Researcher: How does a nanobody grip a site made largely of glycine-rich loops, where exposed backbone needs hydrogen-bond partners and scattered hydrophobic side chains need cover? The target is a macro domain-containing protein.

Target sequence: MMSNEATEIFVFGSNLAGIHGAGAARFAVQQHGAIYGQGIGFQGRSYGIPTKDHKLETLPLSEIERHVEDFLEFARDHDELTFYVTPIGCGLAGYRRPQIRPMFEDMPANCRFAETWEDEE

Starting nanobody: ELQLVESGGGLVQAGGSLTVSCAASGFTIGSTSAGWSRQAPGKERELVAAIYDDGKTYYADTVKGRFTISRDNAKNTLYLQMNSLKPEDTAMYYCAALLSGGGYYDDDYLLYWGQGTQVTVSG

Co-folded model of the target and the binder:
Amino acid sequence: MMSNEATEIFVFGSNLAGIHGAGAARFAVQQHGAIYGQGIGFQGRSYGIPTKDHKLETLPLSEIERHVEDFLEFARDHDELTFYVTPIGCGLAGYRRPQIRPMFEDMPANCRFAETWEDEE
Amino acid sequence: ELQLVESGGGLVQAGGSLTVSCAASGFTIGSTSAGWSRQAPGKERELVAAIYDDGKTYYADTVKGRFTISRDNAKNTLYLQMNSLKPEDTAMYYCAALLSGGGYYDDDYLLYWGQGTQVTVSG
């Protein structure tokens, strides 16, 4: 068994209630085993980083940053996994990629950015 | 005009039953992920039950076995049947629907909340 059999974990922007009803969170449920009702953390073959609260209102950047740090610590502790990091908090959360991307500057080698980080807008 | 209108809330004795309804207009409820959340004073709004666009359901652990979510696509209406009610179930109950856009990150959908309907369970 070699590293190409490692499970890739879909990292998505979630809400604290774990509604997962649309967007990346819905895709995570459909394709990656995300768990309805779980807003934070590792779930199936996915990881939820909250970017919206229980009412689907945008969290402050400082709170998102704390959740990103929790994710990065989890990723460092699980070097047997590979993490596919989407541009969480961009779009419905109301932030732009340059506001979020610096939070991931220290991400470990087992994390990689989704191609959509390079999209304009 | 897209709307969600809840009804059916009220005062009920502990151990009793109540059904709340959520009528959708301007869109088809069956094409959405829809659900019920509740908010008691001083607490965060919490997801109670959901029925997703593929028909799967979710229930919070605090209501499993007592509450049933359903929808009637012909009436374009979402329901929450609440049995064995407890004082802890007292809250404003909100219907929500997510109308999908189709993207892989969260900028492609619309969120609608209803105005809420009060459920009060007295002991």
């Amino acid at each position: 068994m070699m590293s190409n059999e490692a499970t890739e974990i879909f990292v998505f922007g979630s809400n604290l209630a774990g509604i997962h009803g649309a967007g990346a969170a819905r895709f995570a449920v459909q394709q990656h085993g995300a768990i309805y009702g779980q807003g934070i953390g590792f779930q199936g073959r996915s990881y939820g980083i909250p970017t919206k609260d229980h009412k689907l209102e945008t969290l402050p950047l400082s709170e998102i940053e704390r959740h990103v740090e929790d994710f990065l610590e989890f990723a460092r502790d699980h070097d047997e996994l590979t993490f596919y990091v989407t541009p969480i908090g961009c779009g419905l959360a109301g932030y732009r990629r340059p506001q979020i991307r610096p939070m991931f500057e220290d991400m470990p080698a087992n994390c990689r950015f989704a191609e959509t980080w390079e999209d304009e807008e | 005009e897209l709307q969600l209108v809840e009804s059916g809330g009220g005062l009920v004795q502990a151990g009793g039953s109540l059904t709340v309804s959520c009528a959708a207009s301007g869109f088809t409820i069956g094409s959405t992920s829809a659900g019920w959340s509740r908010q008691a004073p001083g607490k965060e709004r919490e997801l109670v039950a959901a029925i997703y666009d593929d028909g799967k359901t979710y229930y919070a652990d605090t209501v499993k076995g007592r509450f049933t979510i359903s929808r009637d696509n012909a009436k374009n209406t979402l329901y929450l049947q609440m049995n064995s009610l407890k004082p802890e179930d007292t809250a404003m109950y909100y219907c929500a629907a997510l109308l999908s856009g189709g993207g892989y990150y969260d900028d492609d959908y619309l969120l609608y909340w209803g105005q809420g309907t009060q459920v009060t369970v007295s002991g």

Modeller: Every structure and binding outcome here is a computer prediction, with nothing measured. Numbering runs sequentially along each chain, without an antibody scheme, and all mutations are in the binder.

Researcher: In CDR1, S33 hydrogen-bonds to the backbone of target G21, while in CDR3, Y109 rests against target A22 and L92. Do S33N and Y109W together make a better binder?

Modeller: No, a far worse one is predicted. The variant has no reliable pose. Either larger side chain might crowd the target's loops, but their effects cannot be separated.

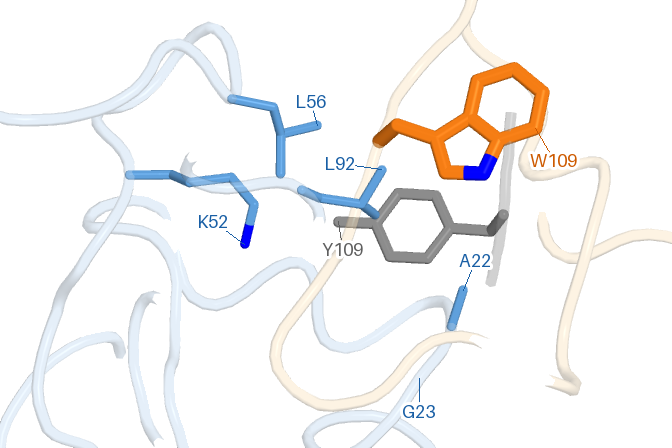
Y109W overlaid on the earlier pose near target A22 and L92, with the old side chain gray, the new one orange and target residues blue. In every panel, a dashed line is a polar contact in that particular model; the text counts only contacts that most of the models share.

Researcher: D106 in CDR3 only grazes target G23 and A24. Good or bad for binding: D106Y with Y109L?

Modeller: Very bad, by prediction, and the placement is uncertain. Leucine may fit poorly where the ring meets target A22 and L92, though the new tyrosine could also be responsible.

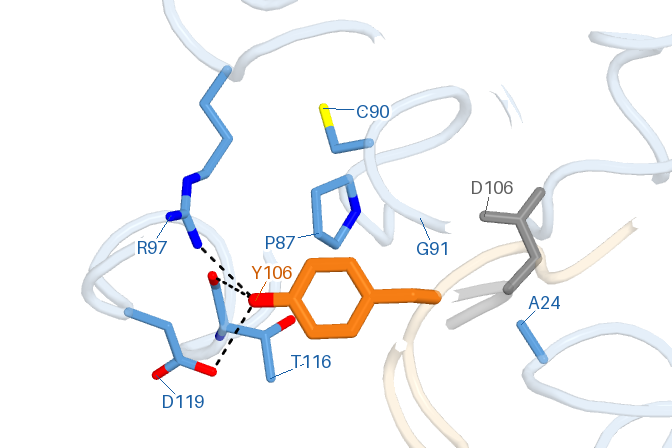
D106Y, with target A24, P87 and C90.

Researcher: Y52 in CDR2 hydrogen-bonds to the backbone of target I19 and lies against G21 and Y36. D108 in CDR3 brushes target L92. Is Y52V with D108I bad news?

Modeller: Yes, predicted binding falls, and no dependable pose emerges. Valine lacks tyrosine's reach and hydroxyl, a plausible cost, but isoleucine may contribute too.

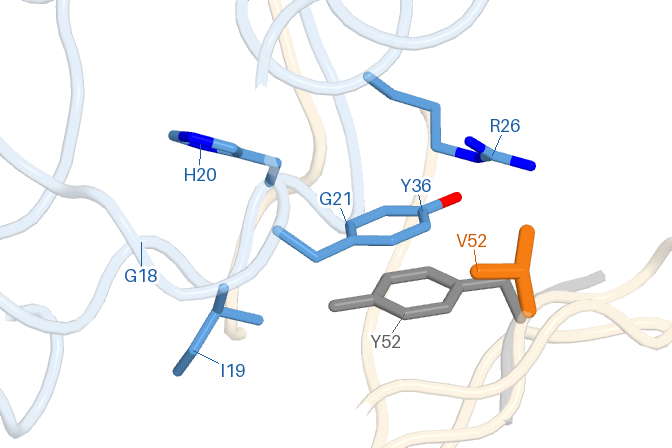
Y52V overlaid on the earlier pose near target I19, G21 and Y36.

Researcher: In CDR3, Y105 touches target T116, and Y109 still covers target A22 and L92. Is binding preserved, improved or reduced following Y105V and Y109I?

Modeller: Greatly reduced in the prediction, with no trustworthy contacts to inspect. Short, branched side chains may fail to replace one or both rings.

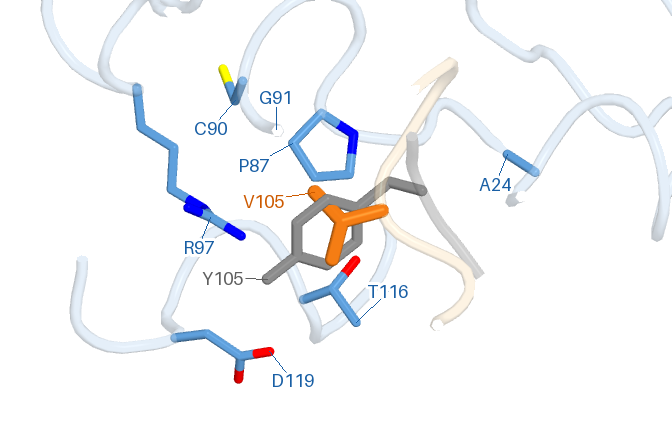
Y105V, with target P87 and T116.

Researcher: After Y52W alone, replacing the tyrosine bonded to target I19, does the nanobody bind more or less avidly?

Modeller: Less avidly, the prediction suggests, so the start remains the running best. The pose is unresolved, but aromatic character alone seems insufficient: tyrosine's size or hydroxyl probably matters.

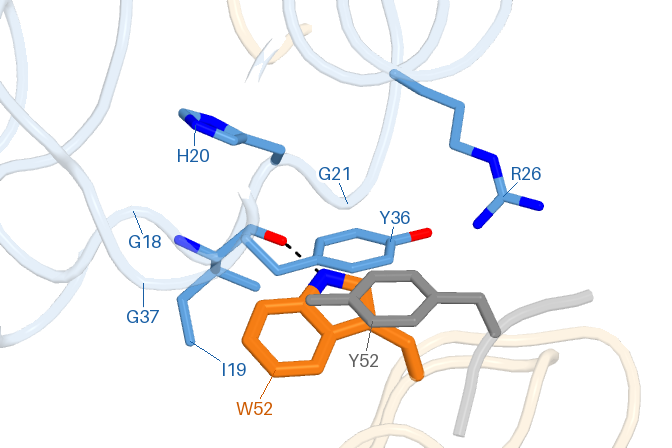
Y52W, with target I19, G21 and Y36.

Researcher: L111 in CDR3 leans on target L56. If the binder carried L111V, would binding get stronger?

Modeller: Yes, it is predicted to get much stronger, and this becomes the running best. Valine still meets target L56, while binder D107 gains a backbone-to-backbone hydrogen bond with target C90. Framework R45 also approaches target K55, a like charge. The change may let CDR3 settle differently, but the local contact does not explain the gain.

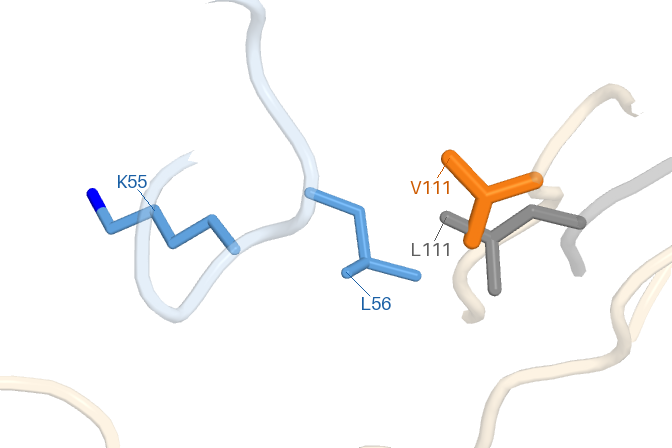
L111V, with target K55 and L56.

Researcher: Besides that bond, D107 in CDR3 has a salt bridge to target K52 and hydrogen bonds to target T51 and the G89 backbone. Does D107T make a better binder?

Modeller: No, it is predicted to be about the same, so aspartate stays. Threonine nestles along the target loop, bonding to the backbone of C90, G91, L92 and G94. Binder Y105 shifts toward that loop, and binder D106 loses its backbone bond to target A24. One polar network apparently compensates for another.

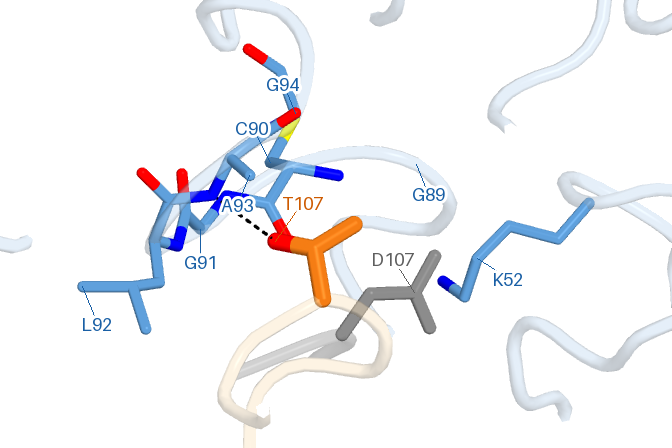
D107T, with target K52 and the loop from G89 to G94.

Researcher: In CDR3, L98 contacts target G21, A22 and L56, and Y109 now lies against target A22 and K52. Good or bad: L98D with Y109S?

Modeller: Bad, with a large predicted loss and no settled pose. Burying a carboxylate in a nonpolar patch could be costly, as could removing the ring.

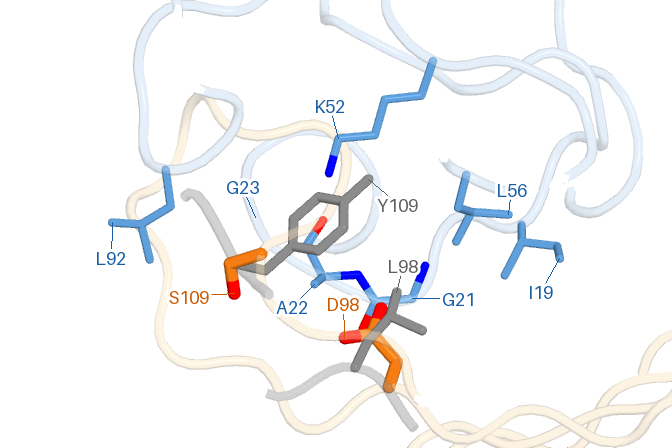
L98D and Y109S, with target G21, A22, K52 and L56.

Researcher: Y109F removes only the hydroxyl from that ring beside target A22 and K52. Is that bad news?

Modeller: Yes, modelled binding weakens. Phenylalanine sits against target I19, G21 and L56 instead, and binder S33 loses its hold on target G21. The hydroxyl may help position the ring, and with it the surrounding interface.

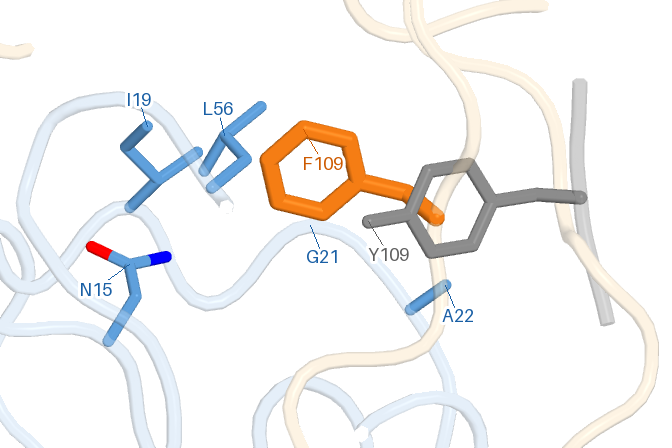
Y109F near target I19, G21 and L56, with the old binder overlaid on the new pose.

Researcher: Binder V111 touches target L56. Is binding preserved, improved or reduced following V111Y?

Modeller: Improved, by prediction, and Y111 joins the running best. It keeps the contact with target L56 and adds a hydrogen bond to its backbone, which probably helps. Binder Y104 also takes over target F10 from Y105. Since both valine and tyrosine outrank leucine, size alone cannot explain this position.

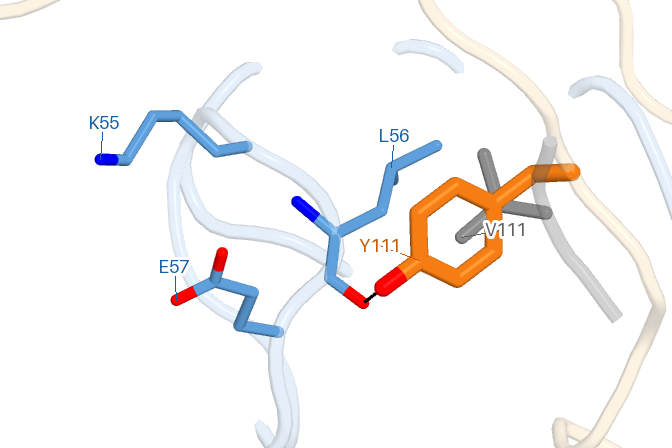
V111Y, with target K55, L56 and E57.

Researcher: Binder D108 now sits against target G91 and L92, bonding to the L92 backbone. After D108L, is binding more or less avid?

Modeller: Far less avid, it seems from the prediction, with no convincing pose. Leucine's side chain cannot hydrogen-bond, and may be too bulky or greasy beside this exposed backbone.

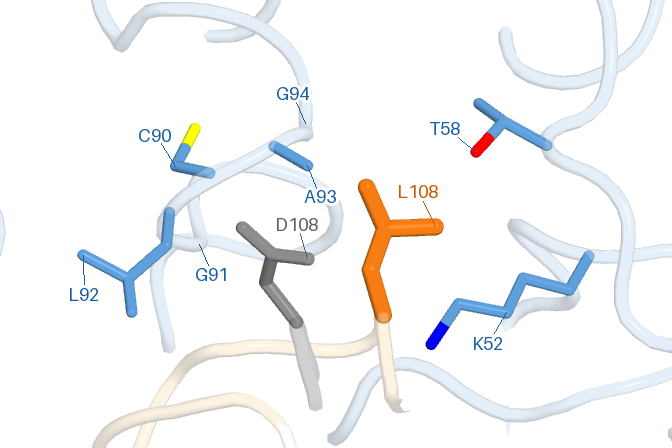
D108L, with target G91 and L92.

Researcher: G103 in CDR3 skims target G23 and A24. Would G103V strengthen binding?

Modeller: No, it is expected to weaken it sharply. Valine finds no consistent target contact, and binder Y109 loses target K52. The loop may need a backbone conformation that glycine adopts easily and valine resists.

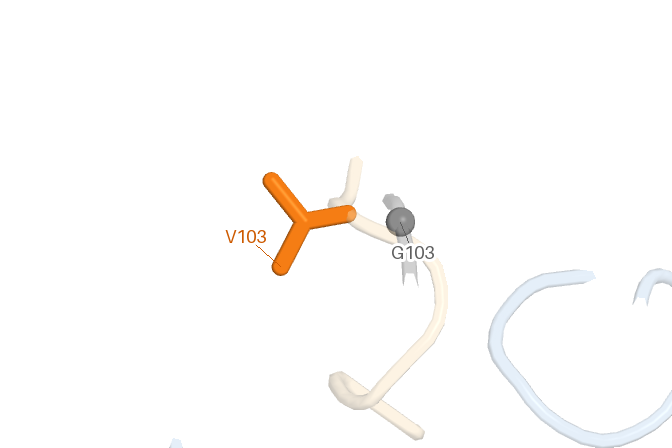
G103V, with no target residue close enough to be drawn.

Researcher: Binder S33 still bonds to the backbone of target G21. Does S33D make a better binder?

Modeller: No, a much worse one in the prediction, without a reliable placement. Aspartate normally cannot donate a side-chain hydrogen bond as serine can, and its charge may be costly to bury.

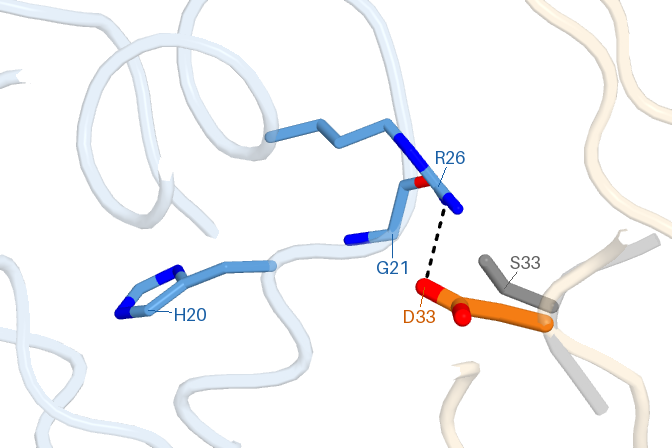
S33D, with target H20, G21 and R26.

Researcher: Good or bad for binding: Y109A, removing the ring that meets target A22 and K52?

Modeller: Bad, by a wide computed margin. Alanine scarcely reaches target A22, K52 and L92, and binder S33 again loses target G21. As with phenylalanine, the disturbance spreads, suggesting that tyrosine holds the interface in register.

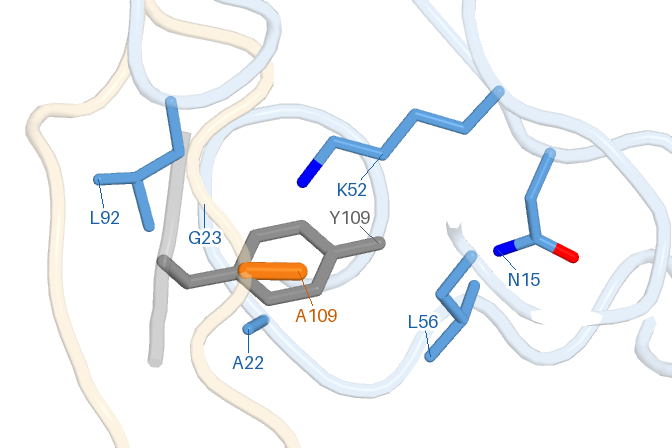
Y109A, with target A22, K52 and L92.

Researcher: Binder S33 and D108 bond to the target backbone at G21 and L92, respectively. Is S33H with D108S bad news?

Modeller: No, it is good news for predicted binding, and both enter the running best. Histidine gives up the backbone bond but still touches target G21, and it both contacts and hydrogen-bonds to target Y36. Serine keeps aspartate's contacts without the charge. Binder L47 and A50 also close around target Y36, while binder Y52 moves its backbone bond from target I19 to H20. Better enclosure of Y36 may explain the gain, but neither mutation can be credited alone.

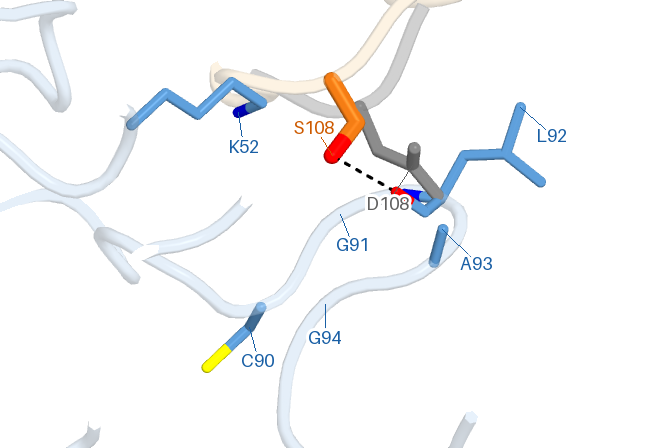
D108S, with target G91 and L92.

Researcher: Binder Y105 now hydrogen-bonds to target Y84 and lies across Y84, T86, A114 and T116. Is binding preserved, improved or reduced following Y105Q?

Modeller: Roughly preserved in the prediction, and the running best keeps tyrosine. Glutamine bonds to target Y84 and T116 and still touches T86. That may offset the smaller contact surface and losses elsewhere, including the bond from binder G103 to target A24.

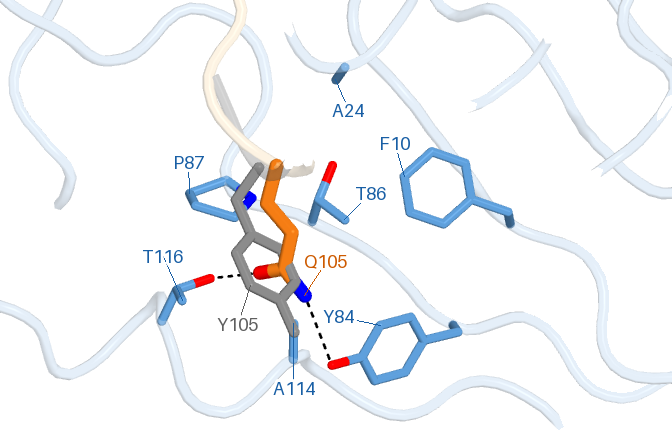
Y105Q, with target Y84, T86, A114 and T116.

Researcher: Which design ranks highest overall?

Modeller: The one carrying S33H, D108S and L111Y relative to the start. Its predicted binding is far better, and its interface is modelled with confidence.

Final sequence: ELQLVESGGGLVQAGGSLTVSCAASGFTIGSTHAGWSRQAPGKERELVAAIYDDGKTYYADTVKGRFTISRDNAKNTLYLQMNSLKPEDTAMYYCAALLSGGGYYDDSYLYYWGQGTQVTVSG

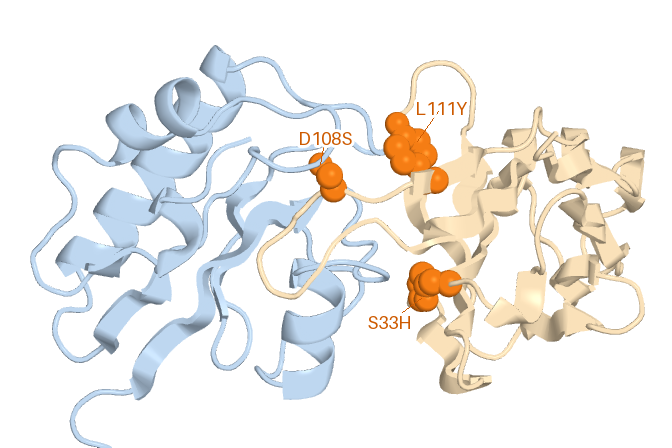
The whole final complex, with the target pale blue, the binder pale orange and side chains that differ from the start as orange spheres.

Researcher: What does this target want from a binder?

Modeller: The predictions favor rings that both pack and hydrogen-bond. Binder Y109 is the clearest case, finally touching target A22 and bonding to N15, and even phenylalanine falls short there. Tyrosine is also preferred at binder 52, beside target H20 and G21, and at binder 111, against target L56. Binder H33, seen only alongside S108, suits target Y36.

Along the target's glycine-rich loops, they favor compact binder residues: glycine at 103, aspartate or threonine at 107, and serine or aspartate at 108. Binder 105 accepts tyrosine or glutamine, both bonding to target Y84. Binder L98, Y104 and W113 supply hydrophobic cover, though no variant isolates their contributions.

The binder changes to avoid, by these predictions, are aspartate at 33, tryptophan at 52, valine at 103, leucine at 108 and loss of the tyrosine at 109.